How can a small helical protein cover a greasy patch while also satisfying the polar groups in and around it? This site on the glycosyltransferase EpsH poses that problem: its helices display leucines and aromatic rings, a neighboring loop offers backbone hydrogen-bonding groups, and charged side chains lie close by. The structures and binding changes described here are a computational model's predictions, not experimental observations.

Target sequence: MDKIAPEISVIVPVLNEAKYLEPTLDSIVNQNTNTPYELIVVDNGSTDGSLDIAKRYTDIVLRCEEPGIGATRHFGAINSNDNSRYFVFIDADTIIPGYFLAYIYEAFKTNPDLIAFSTGFKFSERSKKIKFAEGVANEYFSLRDKLNSVTLPGFNTIVRRSVYFKCGGYHNVLLEDVDFSRRIGRLGTVRYFPQIKVVNSSRRLEATGLLGTLYYYSQLDLGWELNSTWVDNLTKKVGIADLRKYIGIR

Starting minibinder sequence: MRRFFYLLIRLFQLARRARDGEEDDGDRERRREILREMEEVLEEQGREVEAQARRNAGAGAEAQEDSADAAENHGAFVIFFNHIRNYVERNYL

Modelled complex:
Amino acid sequence: MDKIAPEISVIVPVLNEAKYLEPTLDSIVNQNTNTPYELIVVDNGSTDGSLDIAKRYTDIVLRCEEPGIGATRHFGAINSNDNSRYFVFIDADTIIPGYFLAYIYEAFKTNPDLIAFSTGFKFSERSKKIKFAEGVANEYFSLRDKLNSVTLPGFNTIVRRSVYFKCGGYHNVLLEDVDFSRRIGRLGTVRYFPQIKVVNSSRRLEATGLLGTLYYYSQLDLGWELNSTWVDNLTKKVGIADLRKYIGIR
Amino acid sequence: MRRFFYLLIRLFQLARRARDGEEDDGDRERRREILREMEEVLEEQGREVEAQARRNAGAGAEAQEDSADAAENHGAFVIFFNHIRNYVERNYL
Repeated sequence: MDKIAPEISVIVPVLNEAKYLEPTLDSIVNQNTNTPYELIVVDNGSTDGSLDIAKRYTDIVLRCEEPGIGATRHFGAINSNDNSRYFVFIDADTIIPGYFLAYIYEAFKTNPDLIAFSTGFKFSERSKKIKFAEGVANEYFSLRDKLNSVTLPGFNTIVRRSVYFKCGGYHNVLLEDVDFSRRIGRLGTVRYFPQIKVVNSSRRLEATGLLGTLYYYSQLDLGWELNSTWVDNLTKKVGIADLRKYIGIR
Repeated sequence: MRRFFYLLIRLFQLARRARDGEEDDGDRERRREILREMEEVLEEQGREVEAQARRNAGAGAEAQEDSADAAENHGAFVIFFNHIRNYVERNYL
């Protein structure tokens, strides 16, 4: 049987994600939907068996030579099927609910002004400290939505193909998802739907802490550019290791 | 901490107004007011953290860990606020 042209392209960037990747890809291939979709895994240089895992779930496993998660996500987008109308960017450690893609398809069909959105999330780790940070983060995104200032986190971003390319897509920069959010917000309605929750690992929060996460999302709105010297100084002052390692600028 | 984030987002909106050339004569005072209110929220949080630590003195390990976590979180917000205030004062005040 010839493949039906996909309406949705699910794009999963991967770099050394063998511990997390299988449940993520399993959640994507087992979606309860009649909407045709493709799964694109984009490897950015894994050495840990991630590629072998990805090949068990999809024939579309691409290699992005340019280092960086922005470049990796964008490579998936530019190599997607031309018939695809919607991009779903999901990180390799993010598990989606069974009717996630069906919801996305209907959301765009019933809301013609909607150009992009993100959804709520829970961390897989359930300690008191992690649940507190989870609550803070979800409330922050909800407040931004209420104030018409949505930020689309890279692990959970849904966008119309036409708008993705119109705004130039992801750039390969520090805080690529904040940069993207700023540009796309000028083009139409962007929303945050907290009632639909994905499950994400807490490892970025554990590595950067609450303070690092706050700085991650604040910089563009205050009119400053984060640079490596500023990031290094912040890291020293707050006692966290190396923010650049965990926010993908390598 | 909902109030702190509301105020932070309002501060972001003022920065956007300045970048877009929409700043008016009142925006400097609005920034000062927001920073003052954010500091007040953190001072109250600090008093709550101290009160929790006093209540949990001599309590079990879980209660003392909760007090230590609260103090650590409070410290992170204070450091963050101080950097935001310095940035705003340097660039907008």

The binder has 93 residues, so every residue numbered above 100 belongs to the target. Binder helix 1 lies against the target's Y140, L143 and L147 and reaches the loop around L222, while helix 3 covers L210, L211, L214 and Y215. Each variant is made from the parent, the best design so far, and compared with it.

The double mutation F12Q/A15V is predicted to be helpful. The binder's F12 rests against Y140, S218, D221 and L222, whereas Q12 hydrogen-bonds to R144 and the Q219 backbone and lies against Q219 and L220. A15 touches L222, but V15 finds no lasting partner, and the binder's Q13 and Y87 each lose a hydrogen bond to the target backbone. Glutamine plausibly suits the loop's polar groups better than a phenyl ring does, although the two mutations cannot be credited separately. This variant becomes the parent.

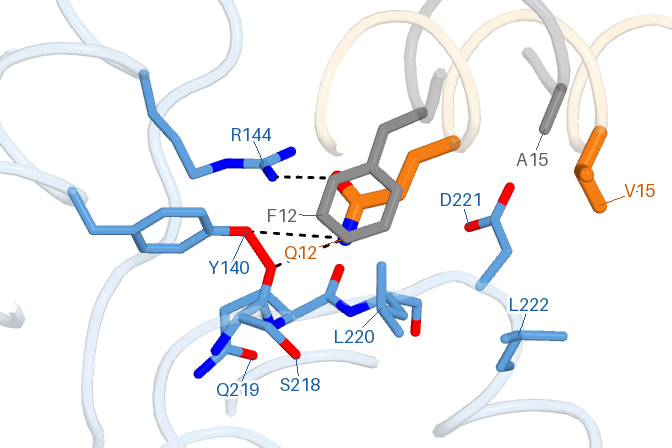
F12Q/A15V near the target's Y140, R144 and S218 through L222, with old side chains in gray, new ones in orange and target residues in blue. Here and below, any dashes link polar atoms that lie close in one sampled model; only those that persist from model to model count as bonds in the text.

F80V leaves computed binding about where it was. On helix 3, F80 contacts L214 and Y215; valine keeps both and also touches L211. A smaller hydrophobic group apparently serves as well as the ring here, and the parent retains F80.

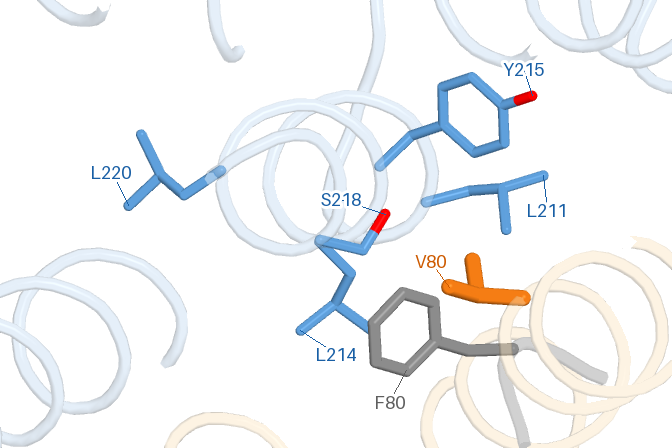
F80V beside the target's L211, L214 and Y215.

D69L is predicted to be harmless. The aspartate on helix 3 only grazes K128 and K129, while leucine settles against both. Lysine has a hydrocarbon stretch that can support such packing, but its flexibility may make the contact worth little. The mutation is not kept.

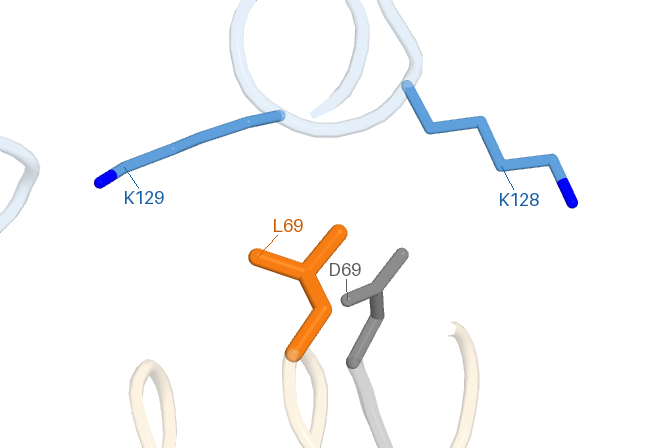
D69L with the target's K128 and K129.

With R19H, computed binding hardly moves. The binder's R19 lies against D221 and forms a salt bridge with E225, whereas histidine has no consistent contact. Elsewhere, H83, I84 and Y87 come to rest on the target's W224, and Y87 leaves L222. These gains and losses may offset one another, and R19 stays.

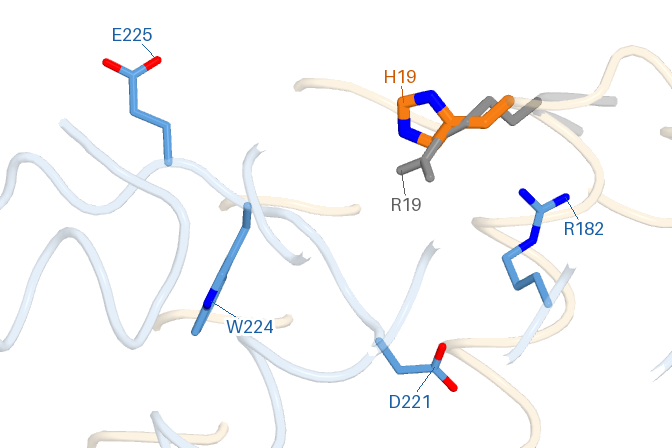
R19H near the target's R182, D221, W224 and E225.

I79T makes no appreciable difference to predicted binding. Both side chains reach L211 from helix 3. Threonine retains a branched shape and a methyl group, which may be all this contact needs. The parent is unchanged.

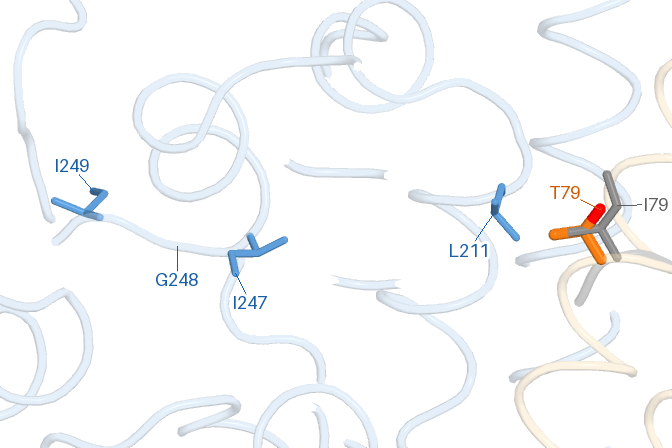
I79T with the target's L211, I247, G248 and I249.

Computed binding goes down with I9V. The isoleucine on helix 1 nestles among Y140, L143, R144 and L147, and valine, one carbon smaller, no longer reaches L143. The likely cost is a less completely filled hydrophobic patch, which added contacts from the binder's Q12 and Q13 do not make up for. I9 is retained.

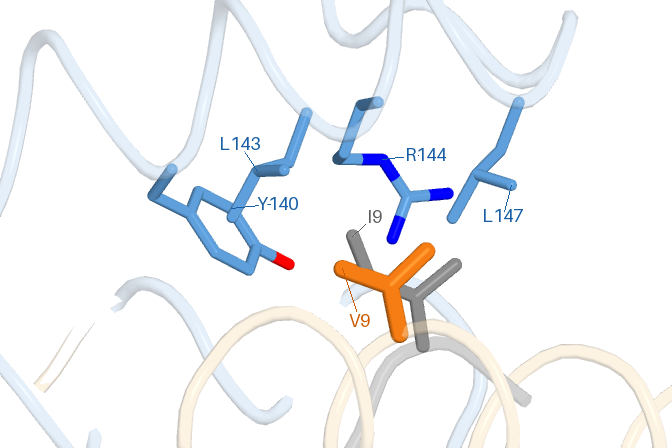
I9V among the target's Y140, L143, R144 and L147.

The pair I79T/F80Y is predicted to be harmless, with no gain to carry forward. T79 again touches L211, while Y80 preserves the ring's contacts with L214 and Y215 and adds a hydrogen bond to S218. A hydroxyl must give up water to make such a bond, so the net benefit may be small.

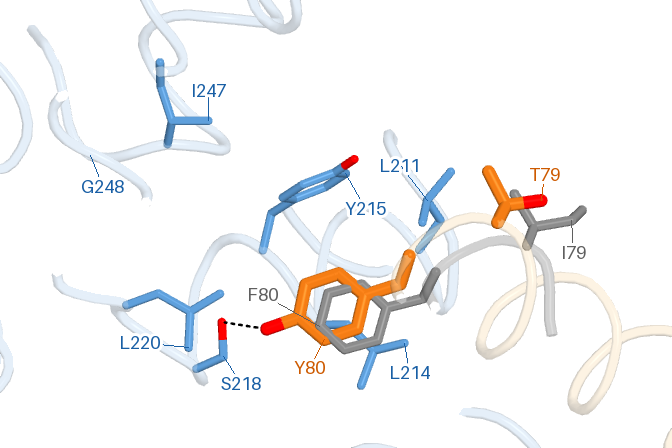
I79T/F80Y beside the target's L211, L214, Y215 and S218.

Q12N is predicted to be harmful. Asparagine carries the same amide on a shorter arm, and it trades glutamine's hydrogen bonds to R144 and the Q219 backbone for one to D221, lying against D221 and L222. The binder's Y87 also loses its contact with L222. This suggests that the amide's reach matters, and the parent keeps Q12.

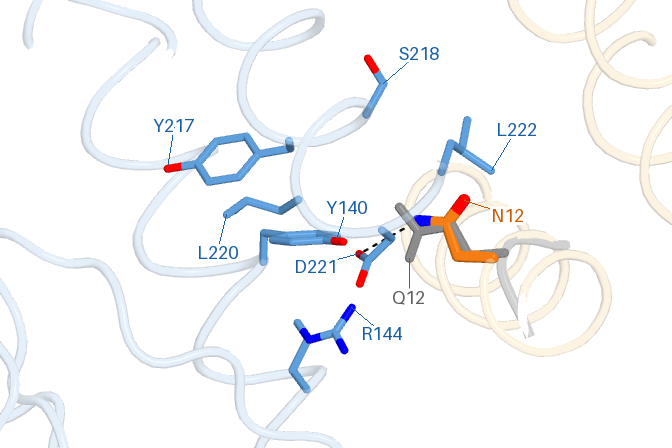
Q12N near the target's Y140, R144, D221 and L222.

With F5L, computed binding goes up. F5 extends from helix 1 to V136, Y140 and L214, while leucine sits against V136 and E139. Along the same helix, R2 gains contact with L143, and Q12 and V15 with L222. Removing the bulky ring may allow the helix to seat more comfortably. The new parent is F5L/F12Q/A15V.

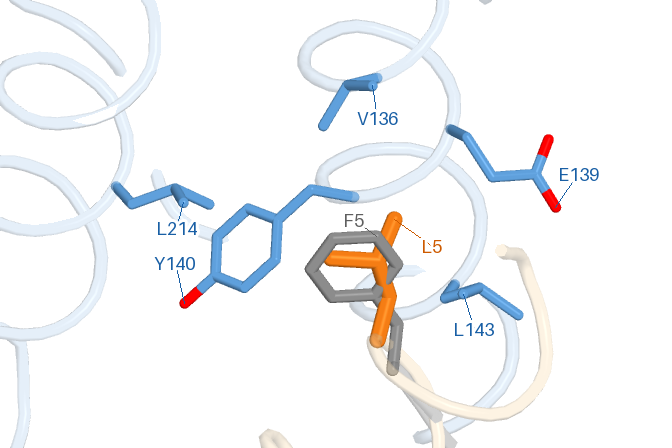
F5L with the target's V136, E139, Y140, L143 and L214.

F80V, made in this parent, is predicted to be helpful. The ring touches L214, Y215 and S218, and valine only L214; the binder's F77 also loses V136. Over on helix 1, however, Q12, Q13 and R19 gain hydrogen bonds to the backbone of L220, L147 and L222, respectively. The same mutation is neutral alongside F5, so its value depends on its background: perhaps both rings must shrink before the binder can settle this way. V80 joins the parent.

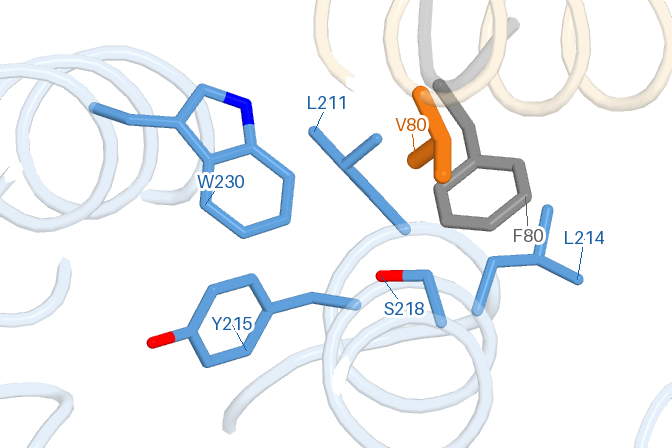
F80V beside the target's L211, L214, Y215, S218 and W230.

I9R sends computed binding sharply down. Isoleucine fits against Y140, L143, R144 and L147, but the arginine variant cannot be placed reliably on the target, so its contacts are unknown. A reasonable inference is that a long, charged side chain is poorly tolerated among leucines and beside the positive R144. The mutation is discarded.

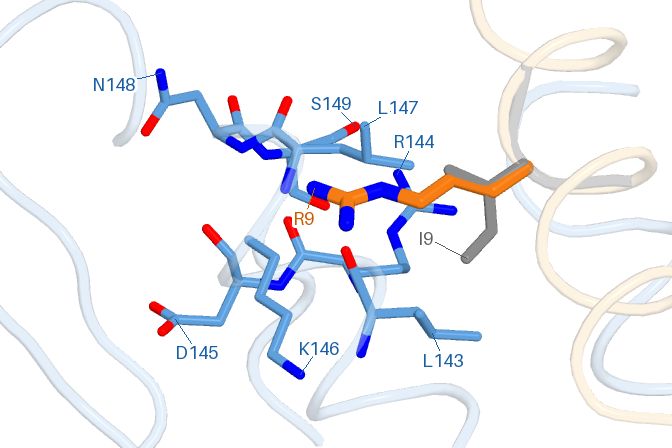
I9R, superimposed on the parent's pose, beside target residues L143 through S149.

E62Q has essentially no effect on computed binding. The glutamate on helix 3 forms a salt bridge with K128, which glutamine merely brushes. That ion pair may be dispensable because the binder's D66 also pairs with K128. The parent keeps E62.

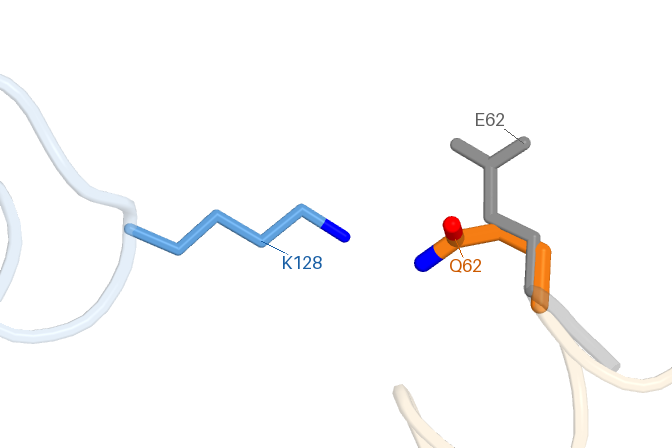
E62Q with the target's K128.

Q12N/V80F is predicted to be very harmful. Q12 hydrogen-bonds to Y140, R144 and the backbone of Y217 and L220; N12 loses all of these and simply rests against D221 and L222. The restored F80 regains Y215 and S218, while the binder's I84 loses S218 and Q13 loses its bond to L147. Earlier comparisons disfavor each mutation, so both probably contribute, in unknown shares. Neither is kept.

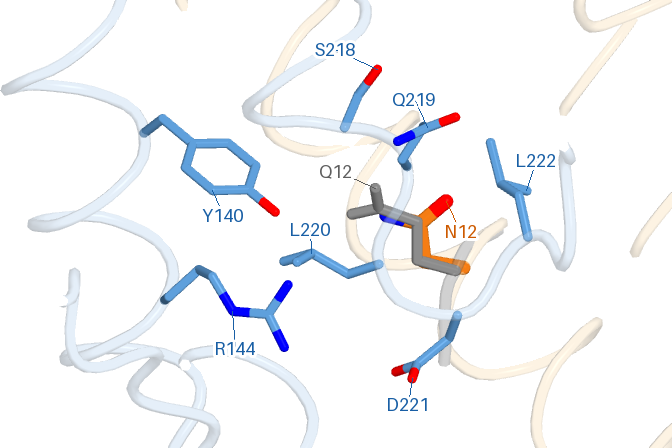
The Q12N mutation of Q12N/V80F, near the target's Y140, R144 and S218 through L222.

Computed binding holds steady with D20E. Aspartate on helix 1 scarcely reaches R186, whereas the longer glutamate forms salt bridges with R182 and R186. The contacts alone do not explain the lack of gain, though competition from water may weaken such pairs. D20 remains.

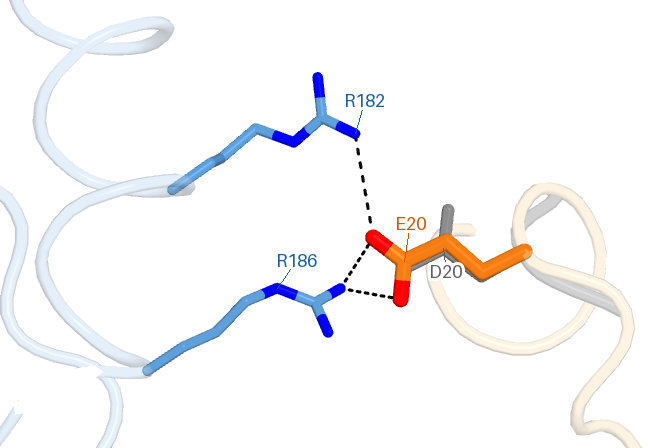
D20E with the target's R182 and R186.

R19M is predicted to be harmless. In this parent, arginine hydrogen-bonds to the backbone of D221 and L222, while methionine instead leans on G223. Together with R19H, this suggests that the position depends little on charge or hydrogen bonding. The parent stands.

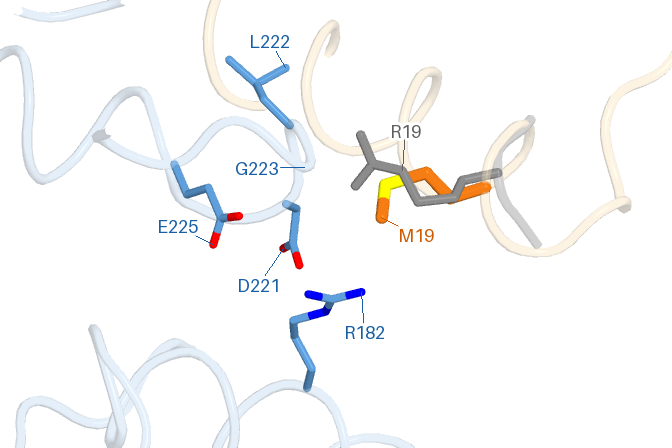
R19M near the target's D221, L222 and G223.

The best design overall is F5L/F12Q/A15V/F80V. Its computed binding is far better than that of the start, and its interface is modelled with confidence.

Final sequence: MRRFLYLLIRLQQLVRRARDGEEDDGDRERRREILREMEEVLEEQGREVEAQARRNAGAGAEAQEDSADAAENHGAFVIVFNHIRNYVERNYL

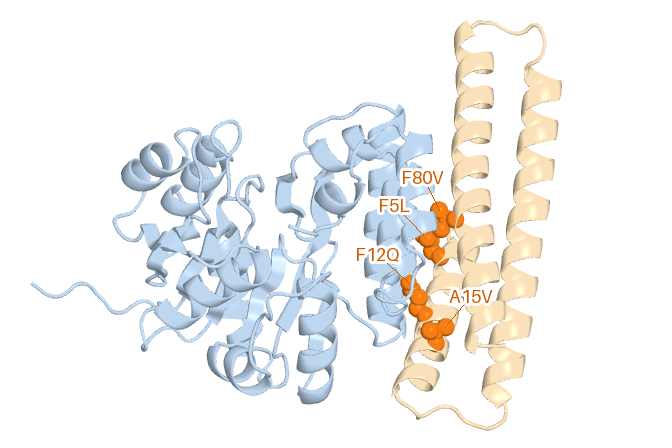
The final complex, with the target in pale blue, the binder in pale orange and the side chains of F5L/F12Q/A15V/F80V as orange spheres.

The predictions favor a binder that combines well-sized hydrophobic side chains with a precisely placed amide. On helix 1, that means isoleucine at position 9 against the target's Y140, L143, R144 and L147, and leucine at position 5 against V136, E139 and Y140. Position 12 does best with glutamine, long enough to link Y140 and R144 to the backbone around L220. V15 accompanies it, though its own contribution is untested. On helix 3, valine is favored at position 80 against L214 once L5 is present, with F77 and I79 covering the neighboring hydrophobic surface.

The predictions argue against shortening position 9 or placing arginine there, shortening the amide at position 12, and retaining phenylalanine at positions 5 and 80. Positions 19, 20, 62, 69 and 79 tolerate the mutations tried, and extra salt bridges or packing against the target's outlying charged residues bring no computed gain.